# Replacements in a minibinder against sporulation initiation phosphotransferase B

The target is sporulation initiation phosphotransferase B from Bacillaceae.

Target sequence: MTKKWDVVDLLRHSRHDWLNVIQLIKGNIALHRLERVDEIIDEIIQKAQNESKLSDLKIPALASELLTINWENHLYEIELEVIGDVQDLSAYEQSLQVWCKNFFSLLDDVCSNSCENQLLLTFYLVEDDLSVSFDFQGEIQNQAIIKDWIRANDKTGTNMTIKEFVVNSEEVLLTLALVK

Starting binder sequence: SKKKVQLGIDIVRFDIRSFSYKLRAKRLELRKLRAEAAAGDTENAARIAELAAEVAVGRPKLARMQELLAQAEASNDEDYQEDLIAQIEEILQ

Predicted starting complex, target first:
């Protein structure tokens, strides 16, 4: 999570992603799948809205890392959700950056390349109930390492606490409560 | 052609990811409703049964499609890739 991006490289990756989306739409139109085209467009709009909300949370360093992580070489891909209203999360940025760095490094160590590994990161921002969840789905090579890691990292600082976790062979779910 | 086969792979890859996302939402809802039922709230028994059935059907479908996609992405044989794409499309129906 420490890669510094040249602006030309960022624009190149972004353009490649949009061209892929356009090609998917054109392909489905050519196959006469117009209902599927509507669904794809809605999914893309929702993704763009989530990224826009993330960008407005006053956590620019973390947002930059999350918005570009899929352009790095990982065995998983990340998706982002922001549920609720945009709020100022600047007080939590450094704690979240440390948590994400450590959690993403853990995933790099334990996930398998035998299937599609997907991480859903959800910012739940409903009034005073602020949390961030990490829902990884894929193949996990060693559950014990993850459980030990959670035990060792159950103190994340004074402004975040682990609210819940679930670990099994196909899933890691972790929820951080953001403490005022 | 290579271009047409790659487009087909890109289409099924996106469709598999959409399927996976929808299946995850169902599984998370199912987990939540089962926790409520264990705590004594039995109002959602029919929804639990519906979600459990959908998840049970969807999980092996997702696993199979992901396996077929990995095989298609690892191959340079266009006829084989087209066959794998067709199998994925059949599962998605």
């Amino acid at each position: 999570m420490t890669k510094k991006w040249d602006v030309v490289d960022l624009l190149r990756h972004s353009r490649h992603d949009w061209l892929n989306v356009i090609q998917l739409i054109k392909g489905n139109i050519a196959l006469h799948r117009l209902e599927r085209v509507d669904e794809i467009i809605d999914e893309i709009i929702q993704k763009a809205q989530n990224e826009s909300k993330l960008s407005d949370l006053k956590i620019p360093a973390l947002a930059s890392e999350l918005l570009t992580i899929n352009w790095e070489n990982h065995l998983y891909e990340i998706e982002l959700e922001v549920i609720g209203d945009v709020q100022d999360l600047s007080a939590y940025e450094q704690s979240l950056q440390v948590w994400c760095k450590n959690f993403f490094s853990l995933l790099d160590d334990v996930c398998s390349n035998s299937c599609e590994n997907q991480l859903l990161l959800t910012f739940y921002l409903v009034e005073d109930d602020l949390s961030v969840s990490f829902d990884f789905q894929g193949e996990i090579q060693n559950q014990a390492i993850i459980k030990d890691w959670i035990r060792a990292n159950d103190k994340t600082g004074t402004n975040m606490t682990i609210k819940e976790f679930v670990v099994n062979s196909e899933e890691v779910l972790l929820t951080l409560a953001l403490v005022k | 052609s290579k271009k047409k086969v790659q487009l087909g792979i890109d289409i099924v890859r996106f469709d598999i990811r959409s399927f996976s996302y929808k299946l995850r939402a169902k599984r998370l809802e199912l987990r939540k409703l089962r926790a409520e039922a264990a705590a004594g709230d039995t109002e959602n028994a029919a929804r639990i049964a519906e979600l459990a059935a959908e998840v049970a059907v969807g999980r092996p479908k997702l696993a199979r499609m992901q396996e077929l996609l990995a095989q298609a992405e690892a191959s340079n044989d266009e006829d084989y890739q087209e066959d794998l794409i067709a199998q994925i499309e059949e599962i998605l129906q």

All structures and binding changes described here are computed predictions, not measurements.

## Serine 18 to glutamate, leucine 69 to phenylalanine, glutamate 73 to tyrosine

This mutant ranks far worse than the starting binder, the first reference. In helix 1, Ser18 hydrogen-bonds to target Arg36 and Glu43; glutamate pairs with that arginine but approaches target Glu39 and Glu43. In helix 2, Phe69 rests against target Glu116, and Tyr73 removes a like charge near it. Repulsion at position 18 is a plausible cause, though not isolated.

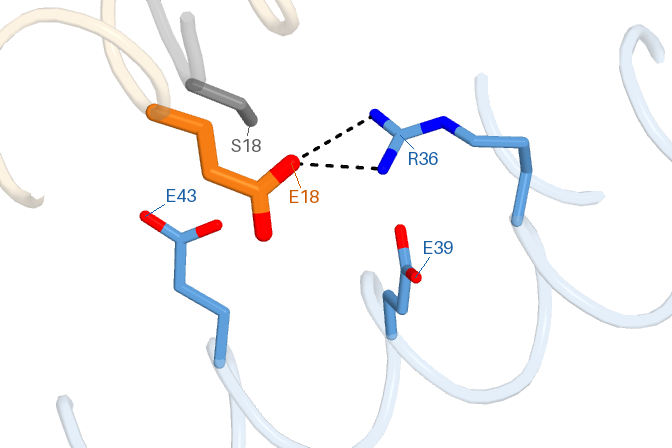
Serine 18 to glutamate, with the old side chain gray, the new one orange, and target Arg36, Glu39 and Glu43 blue. Only one of the repeated predictions is pictured each time, with dashes for its possible hydrogen bonds; the text goes by what most predictions agree on, which may be fewer bonds.

## Glutamate 89 to aspartate

The predicted effect is neutral, and the reference stays. The shorter helix 3 side chain loses its salt bridge to target Arg33, which pairs with binder Asp15 instead, perhaps compensating.

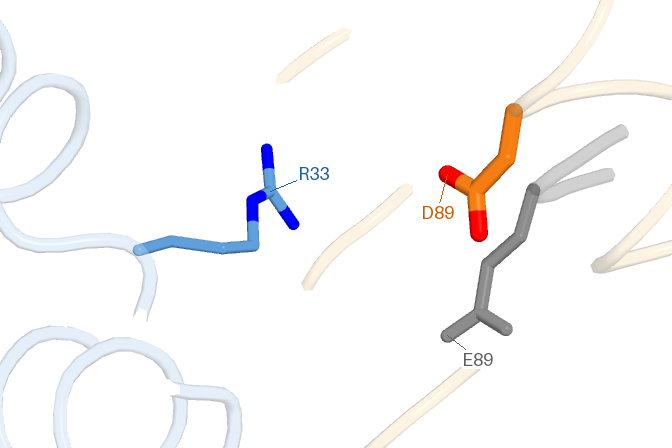
Glutamate 89 to aspartate, with target Arg33.

## Serine 18 to isoleucine, arginine 24 to lysine, glutamine 87 to isoleucine

The mutant ranks about level and is set aside. Ile18 trades hydrogen bonds for packing against target Arg36. Further along helix 1, Lys24 keeps target Leu120 and Asp135 but loses Gln118 and Gln137. Position 87, in helix 3, makes no lasting contact either way.

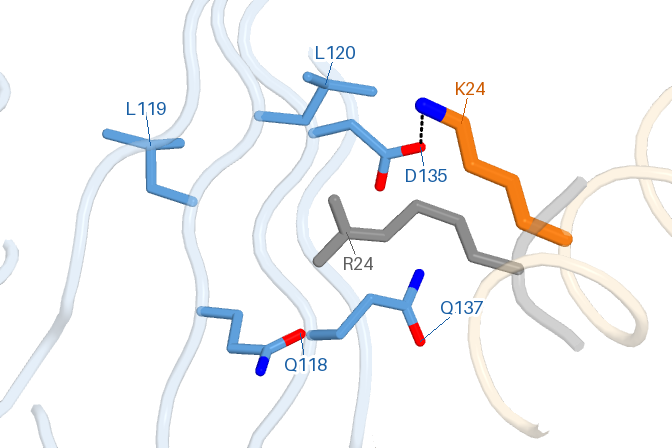
Arginine 24 to lysine, with target Gln118, Leu120, Asp135 and Gln137.

## Tyrosine 21 to lysine, alanine 63 to lysine, glutamate 73 to arginine

Predicted to bind more tightly, this mutant becomes the reference. In helix 1, Lys21 exchanges tyrosine's contacts with target Glu81 and Leu120 for salt bridges to Glu43 and Glu79. In helix 2, Lys63 reaches target Glu170, and Arg73 turns repulsion from target Glu116 into a salt bridge. All three complement acidic surface, so none earns sole credit.

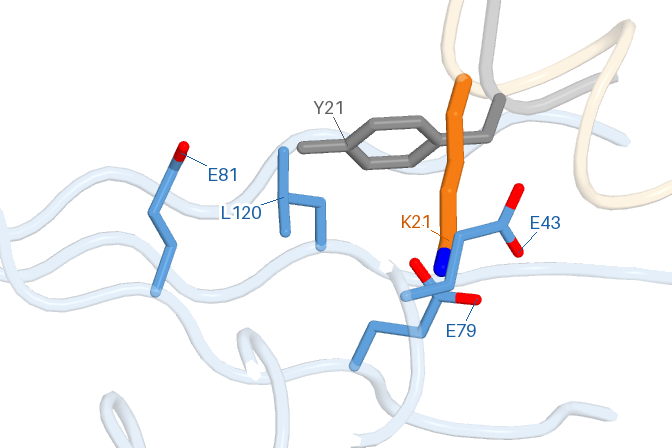
Tyrosine 21 to lysine, with target Glu43, Glu79, Glu81 and Leu120.

## Arginine 59 to glutamate

Predicted binding is essentially unchanged, and the reference stands. This helix 2 position loses its salt bridge to target Glu170, which may be dispensable because binder Lys63 also pairs there.

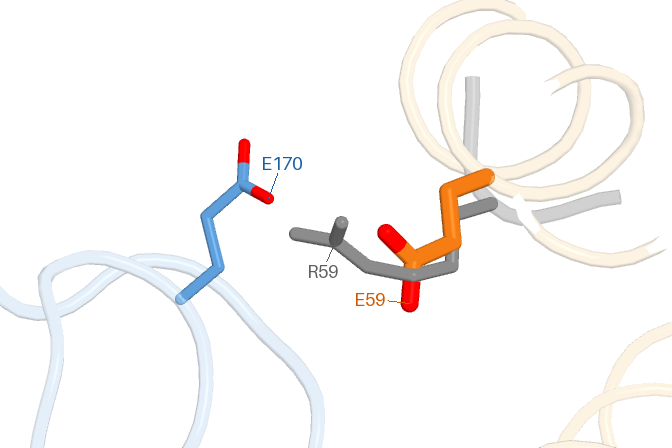
Arginine 59 to glutamate, with target Glu170.

## Isoleucine 11 to glutamate, phenylalanine 14 to leucine, glutamate 67 to asparagine

These replacements are predicted to weaken binding and are dropped. In helix 1, Glu11 swaps packing against target Leu24 and Gly27 for polar bonds to Asn28 and Arg36. The smaller Leu14 loses the ring's fit against target Leu24, Ile40 and Glu43. Asn67, in helix 2, removes a like charge near target Glu139, so lost packing is the likelier cost.

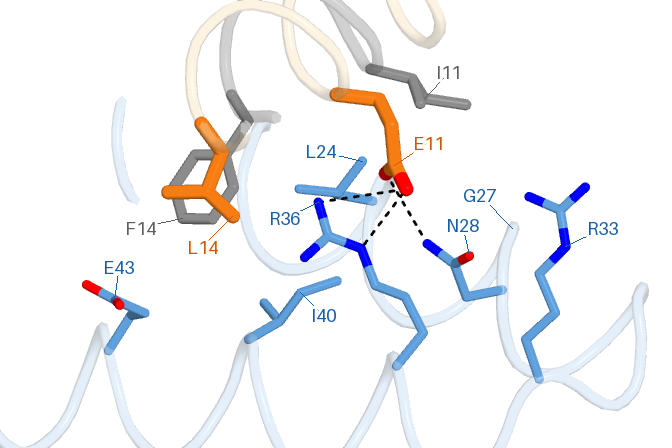
Isoleucine 11 to glutamate and phenylalanine 14 to leucine, with target Leu24, Asn28, Arg36 and Ile40.

## Glutamate 67 to lysine

The predicted effect is positive, and Lys67 joins the reference. Where glutamate faces the like charge of target Glu139, lysine forms a salt bridge and lies against target Cys115. Made alone, this replacement is good evidence for charge complementarity here.

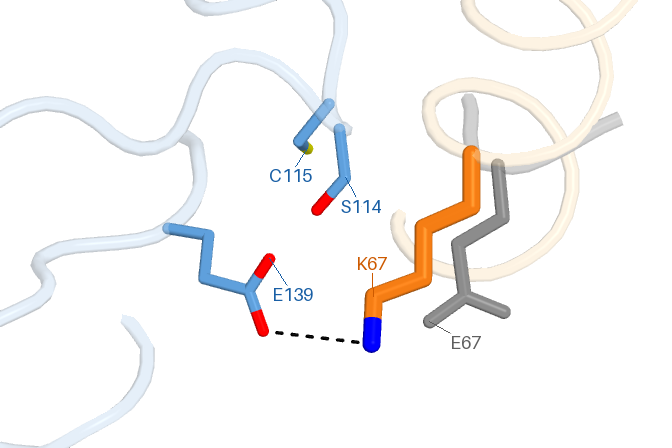
Glutamate 67 to lysine, with target Ser114, Cys115 and Glu139.

## Alanine 25 to valine

The ranking hardly moves, and alanine stays. Neither side chain engages the target steadily from this helix 1 position.

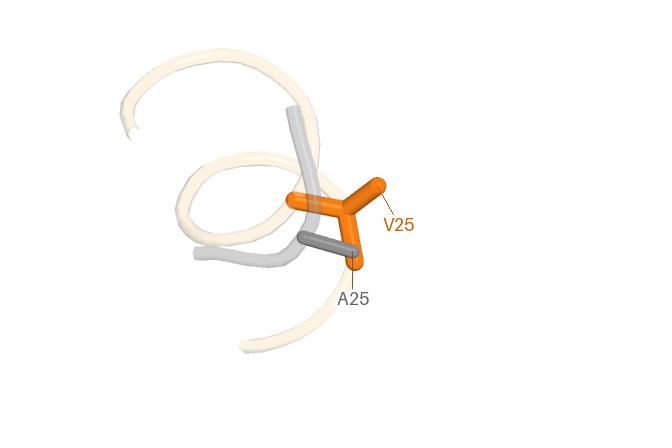
Alanine 25 to valine, with no target residue near enough to draw.

## Isoleucine 16 to methionine, arginine 59 to histidine, lysine 67 to arginine

This mutant is predicted to bind about as well as the reference, which is retained. Arg67 preserves the salt bridge to target Glu139, suggesting that either cation serves. His59 meets target Glu170 through a hydrogen bond and packing instead of a salt bridge, while position 16 in helix 1 loses only a marginal contact.

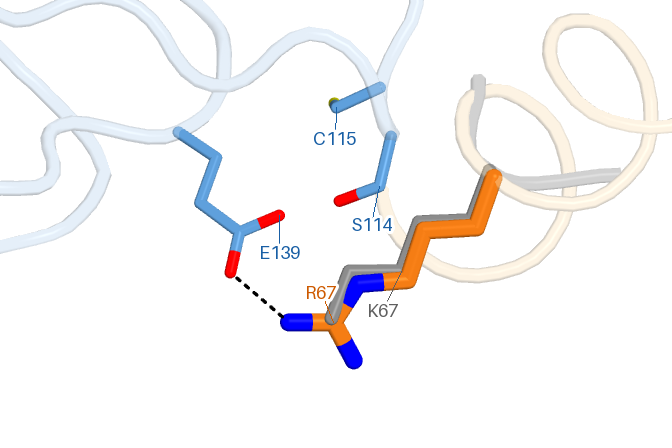
Lysine 67 to arginine, with target Ser114, Cys115 and Glu139.

## Aspartate 15 to tryptophan, arginine 59 to lysine, lysine 67 to asparagine

The predicted effect is strongly negative, and nothing is kept. Trp15, in helix 1, leans on target Arg36 but forfeits salt bridges to both Arg33 and Arg36. Lys59 only grazes target Glu170, and Asn67 gives up target Glu139 and Cys115. Since position 59 tolerates losing its bridge, the other two losses probably matter more.

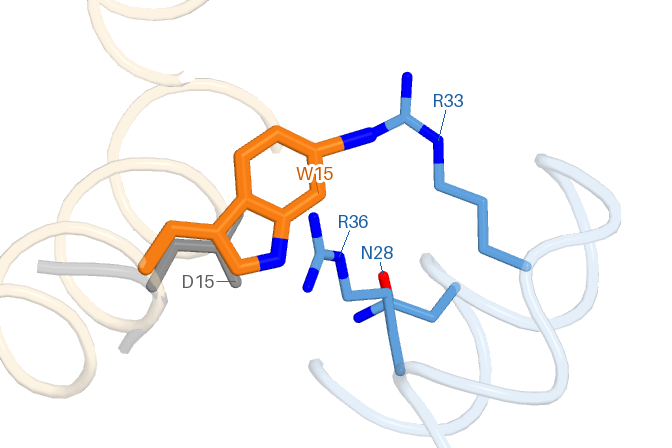
Aspartate 15 to tryptophan, with target Asn28, Arg33 and Arg36.

## Isoleucine 16 to leucine, arginine 24 to glutamate, lysine 67 to serine

The mutant is predicted to bind more weakly and is discarded. Glu24 still touches target Leu120 but sets a negative charge beside Asp135, arginine's former partner. Ser67 loses the bridge to target Glu139, and Leu16 remains peripheral. Either charge change could be responsible.

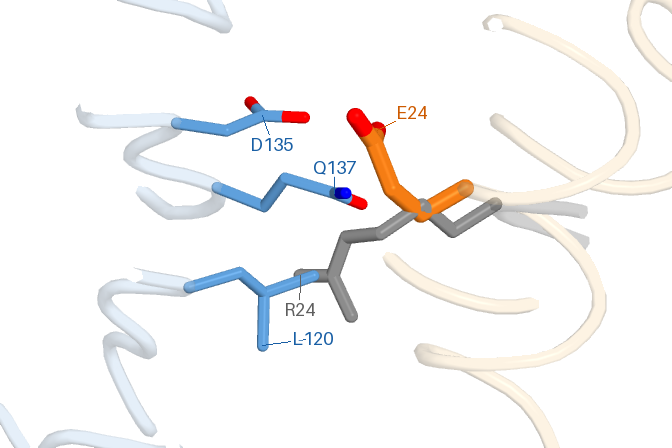
Arginine 24 to glutamate, with target Leu120, Asp135 and Gln137.

## Aspartate 10 to asparagine, arginine 13 to glutamate, leucine 28 to histidine

These helix 1 replacements rank far worse, leaving the reference in place. Glu13 converts a salt bridge with target Glu77 into a meeting of like charges, the most plausible cause. Asn10, like aspartate, only skims target Leu24, and His28 adds a hydrogen bond to target Asp135. Binder Gln66 also loses its backbone bond to target Glu116.

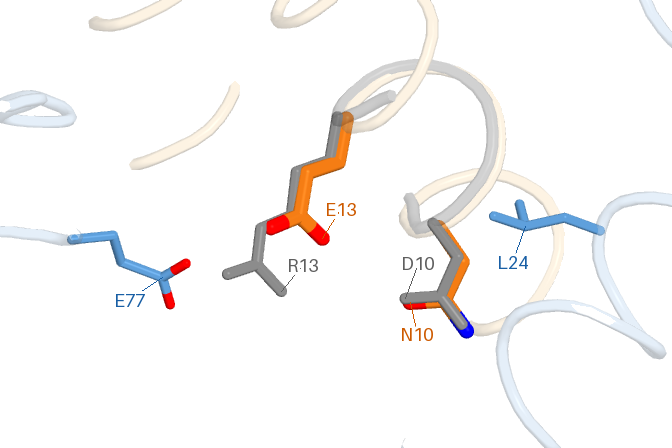
Arginine 13 to glutamate and aspartate 10 to asparagine, with target Leu24 and Glu77.

## Isoleucine 11 to asparagine, arginine 24 to isoleucine, arginine 73 to asparagine

Little change in binding is predicted, and the reference holds. Asn11 leaves target Leu24 to hydrogen-bond with Asn28 and Arg36. Ile24 loses a salt bridge but nestles against target Leu120, Asp135 and Gln137, while Asn73 holds target Glu116 by a hydrogen bond in place of an ion pair. The new contacts may offset the losses.

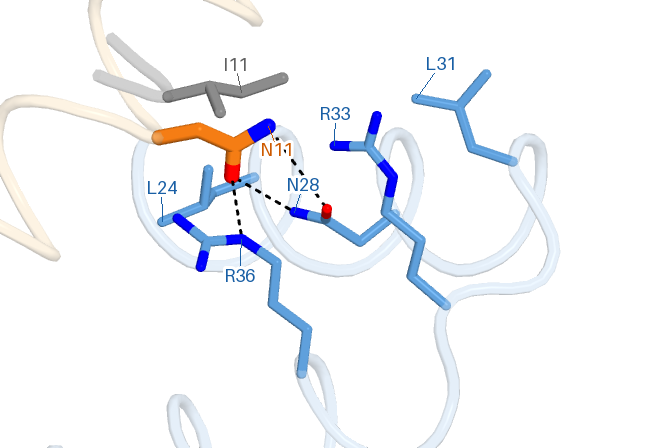
Isoleucine 11 to asparagine, with target Leu24, Asn28 and Arg36.

## Arginine 24 to lysine

Alone, this replacement ranks worse, so arginine stays. Lysine contacts target Leu120 and Asp135 and hydrogen-bonds to Thr122, but the Asp135 salt bridge is gone. That bridge survives in the earlier, neutral Lys24 mutant, suggesting that geometry and surroundings matter beyond charge.

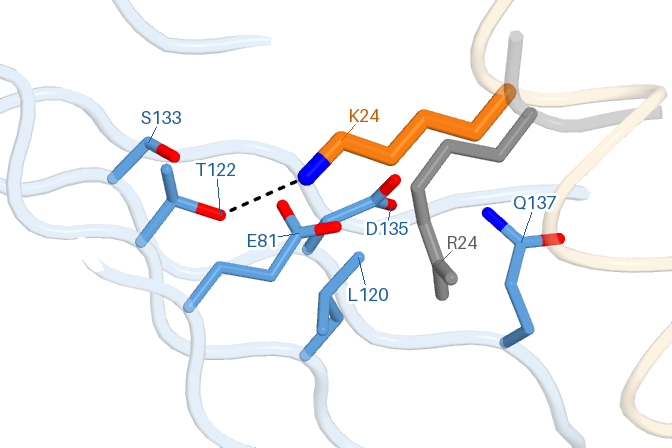
Arginine 24 to lysine, with target Leu120, Thr122 and Asp135.

## Arginine 24 to lysine, alanine 70 to asparagine, arginine 73 to glutamate

This combination is predicted to weaken binding greatly and is dropped. Lys24 again lacks the bridge to target Asp135. In helix 2, the bulkier Asn70 loses alanine's fit against target Ser114 and Cys115, Glu73 abandons target Glu116, and the backbone bond from binder Gln66 disappears. Disruption along this target loop probably compounds the cost of Lys24.

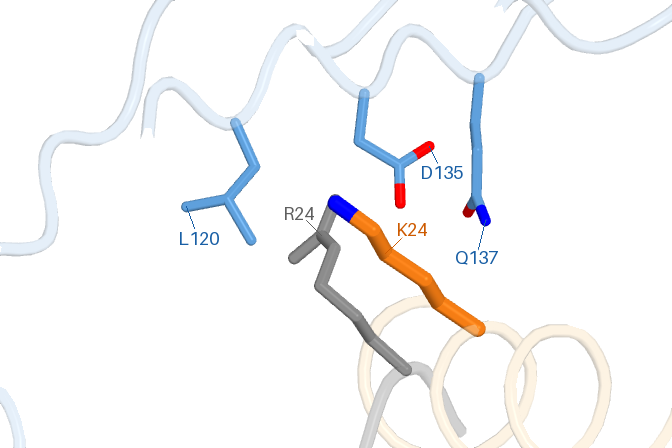
Arginine 24 to lysine, with target Leu120, Asp135 and Gln137.

## Serine 18 to valine, glutamate 43 to alanine, arginine 59 to serine

The mutant ranks better and becomes the reference. Ser18 by now only brushes target Arg36 and Glu39; valine packs against Arg36 without bringing charge near the acids. Binder position 43, in a loop, has no stable contact before or after, and Ser59 gives up the bridge to target Glu170. Binder Arg17 gains a bridge to target Glu43. Improved helix 1 contacts may explain the gain, but no replacement is isolated.

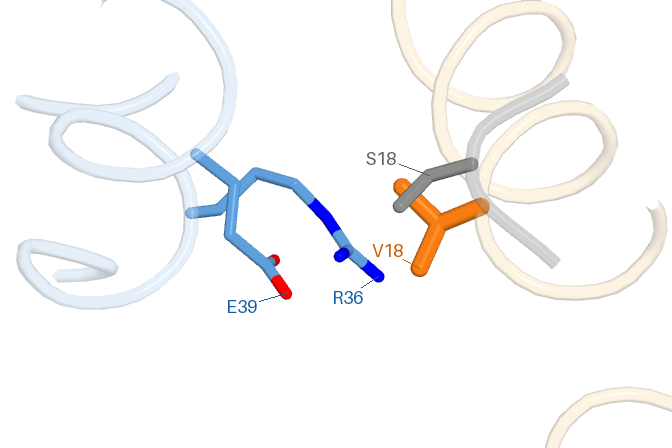
Serine 18 to valine, with target Arg36 and Glu39.

## What the target wants from a binder

The best design carries Val18, Lys21, Ala43, Ser59, Lys63, Lys67 and Arg73. It ranks far better than the start, and its interface is predicted with confidence.

Final binder sequence: SKKKVQLGIDIVRFDIRVFSKKLRAKRLELRKLRAEAAAGDTANAARIAELAAEVAVGSPKLKRMQKLLAQARASNDEDYQEDLIAQIEEILQ

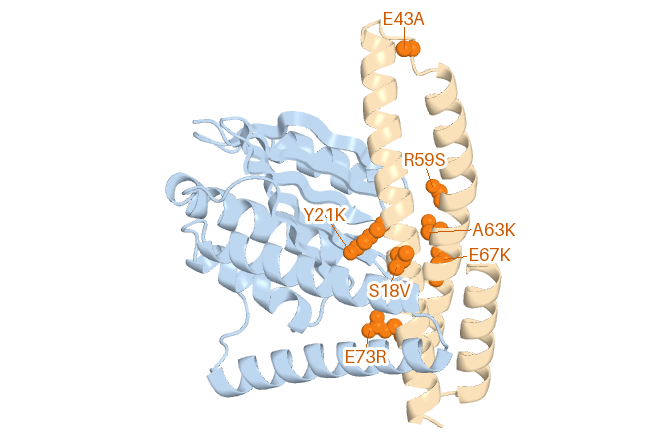
The final complex, with the target pale blue, the binder pale orange and the replaced side chains as orange spheres.

The predictions favor positive side chains facing the target's acids: binder Arg13, Arg17 and Lys21 toward target Glu43, Glu77 and Glu79; Arg24 toward target Asp135; lysine or arginine at 67 toward target Glu139; and Arg73 toward target Glu116. The basic patch of target Arg33 and Arg36 instead suits an acid at binder position 15, with valine alongside at 18.

They also favor close packing, with aromatic Phe14 against target Leu24 and Ile40, and small Ala70 against target Ser114 and Cys115, near the backbone bond of binder Gln66. Position 59 is permissive, and uncharged replacements at 11, 24 and 73 are tolerated together when they supply other contacts.

The predictions disfavor lysine alone at 24 and glutamate at 67. On evidence from combined replacements only, they also argue against acids at 13, 18, 24 and 73, a smaller residue at 14, and bulkier ones at 15 and 70.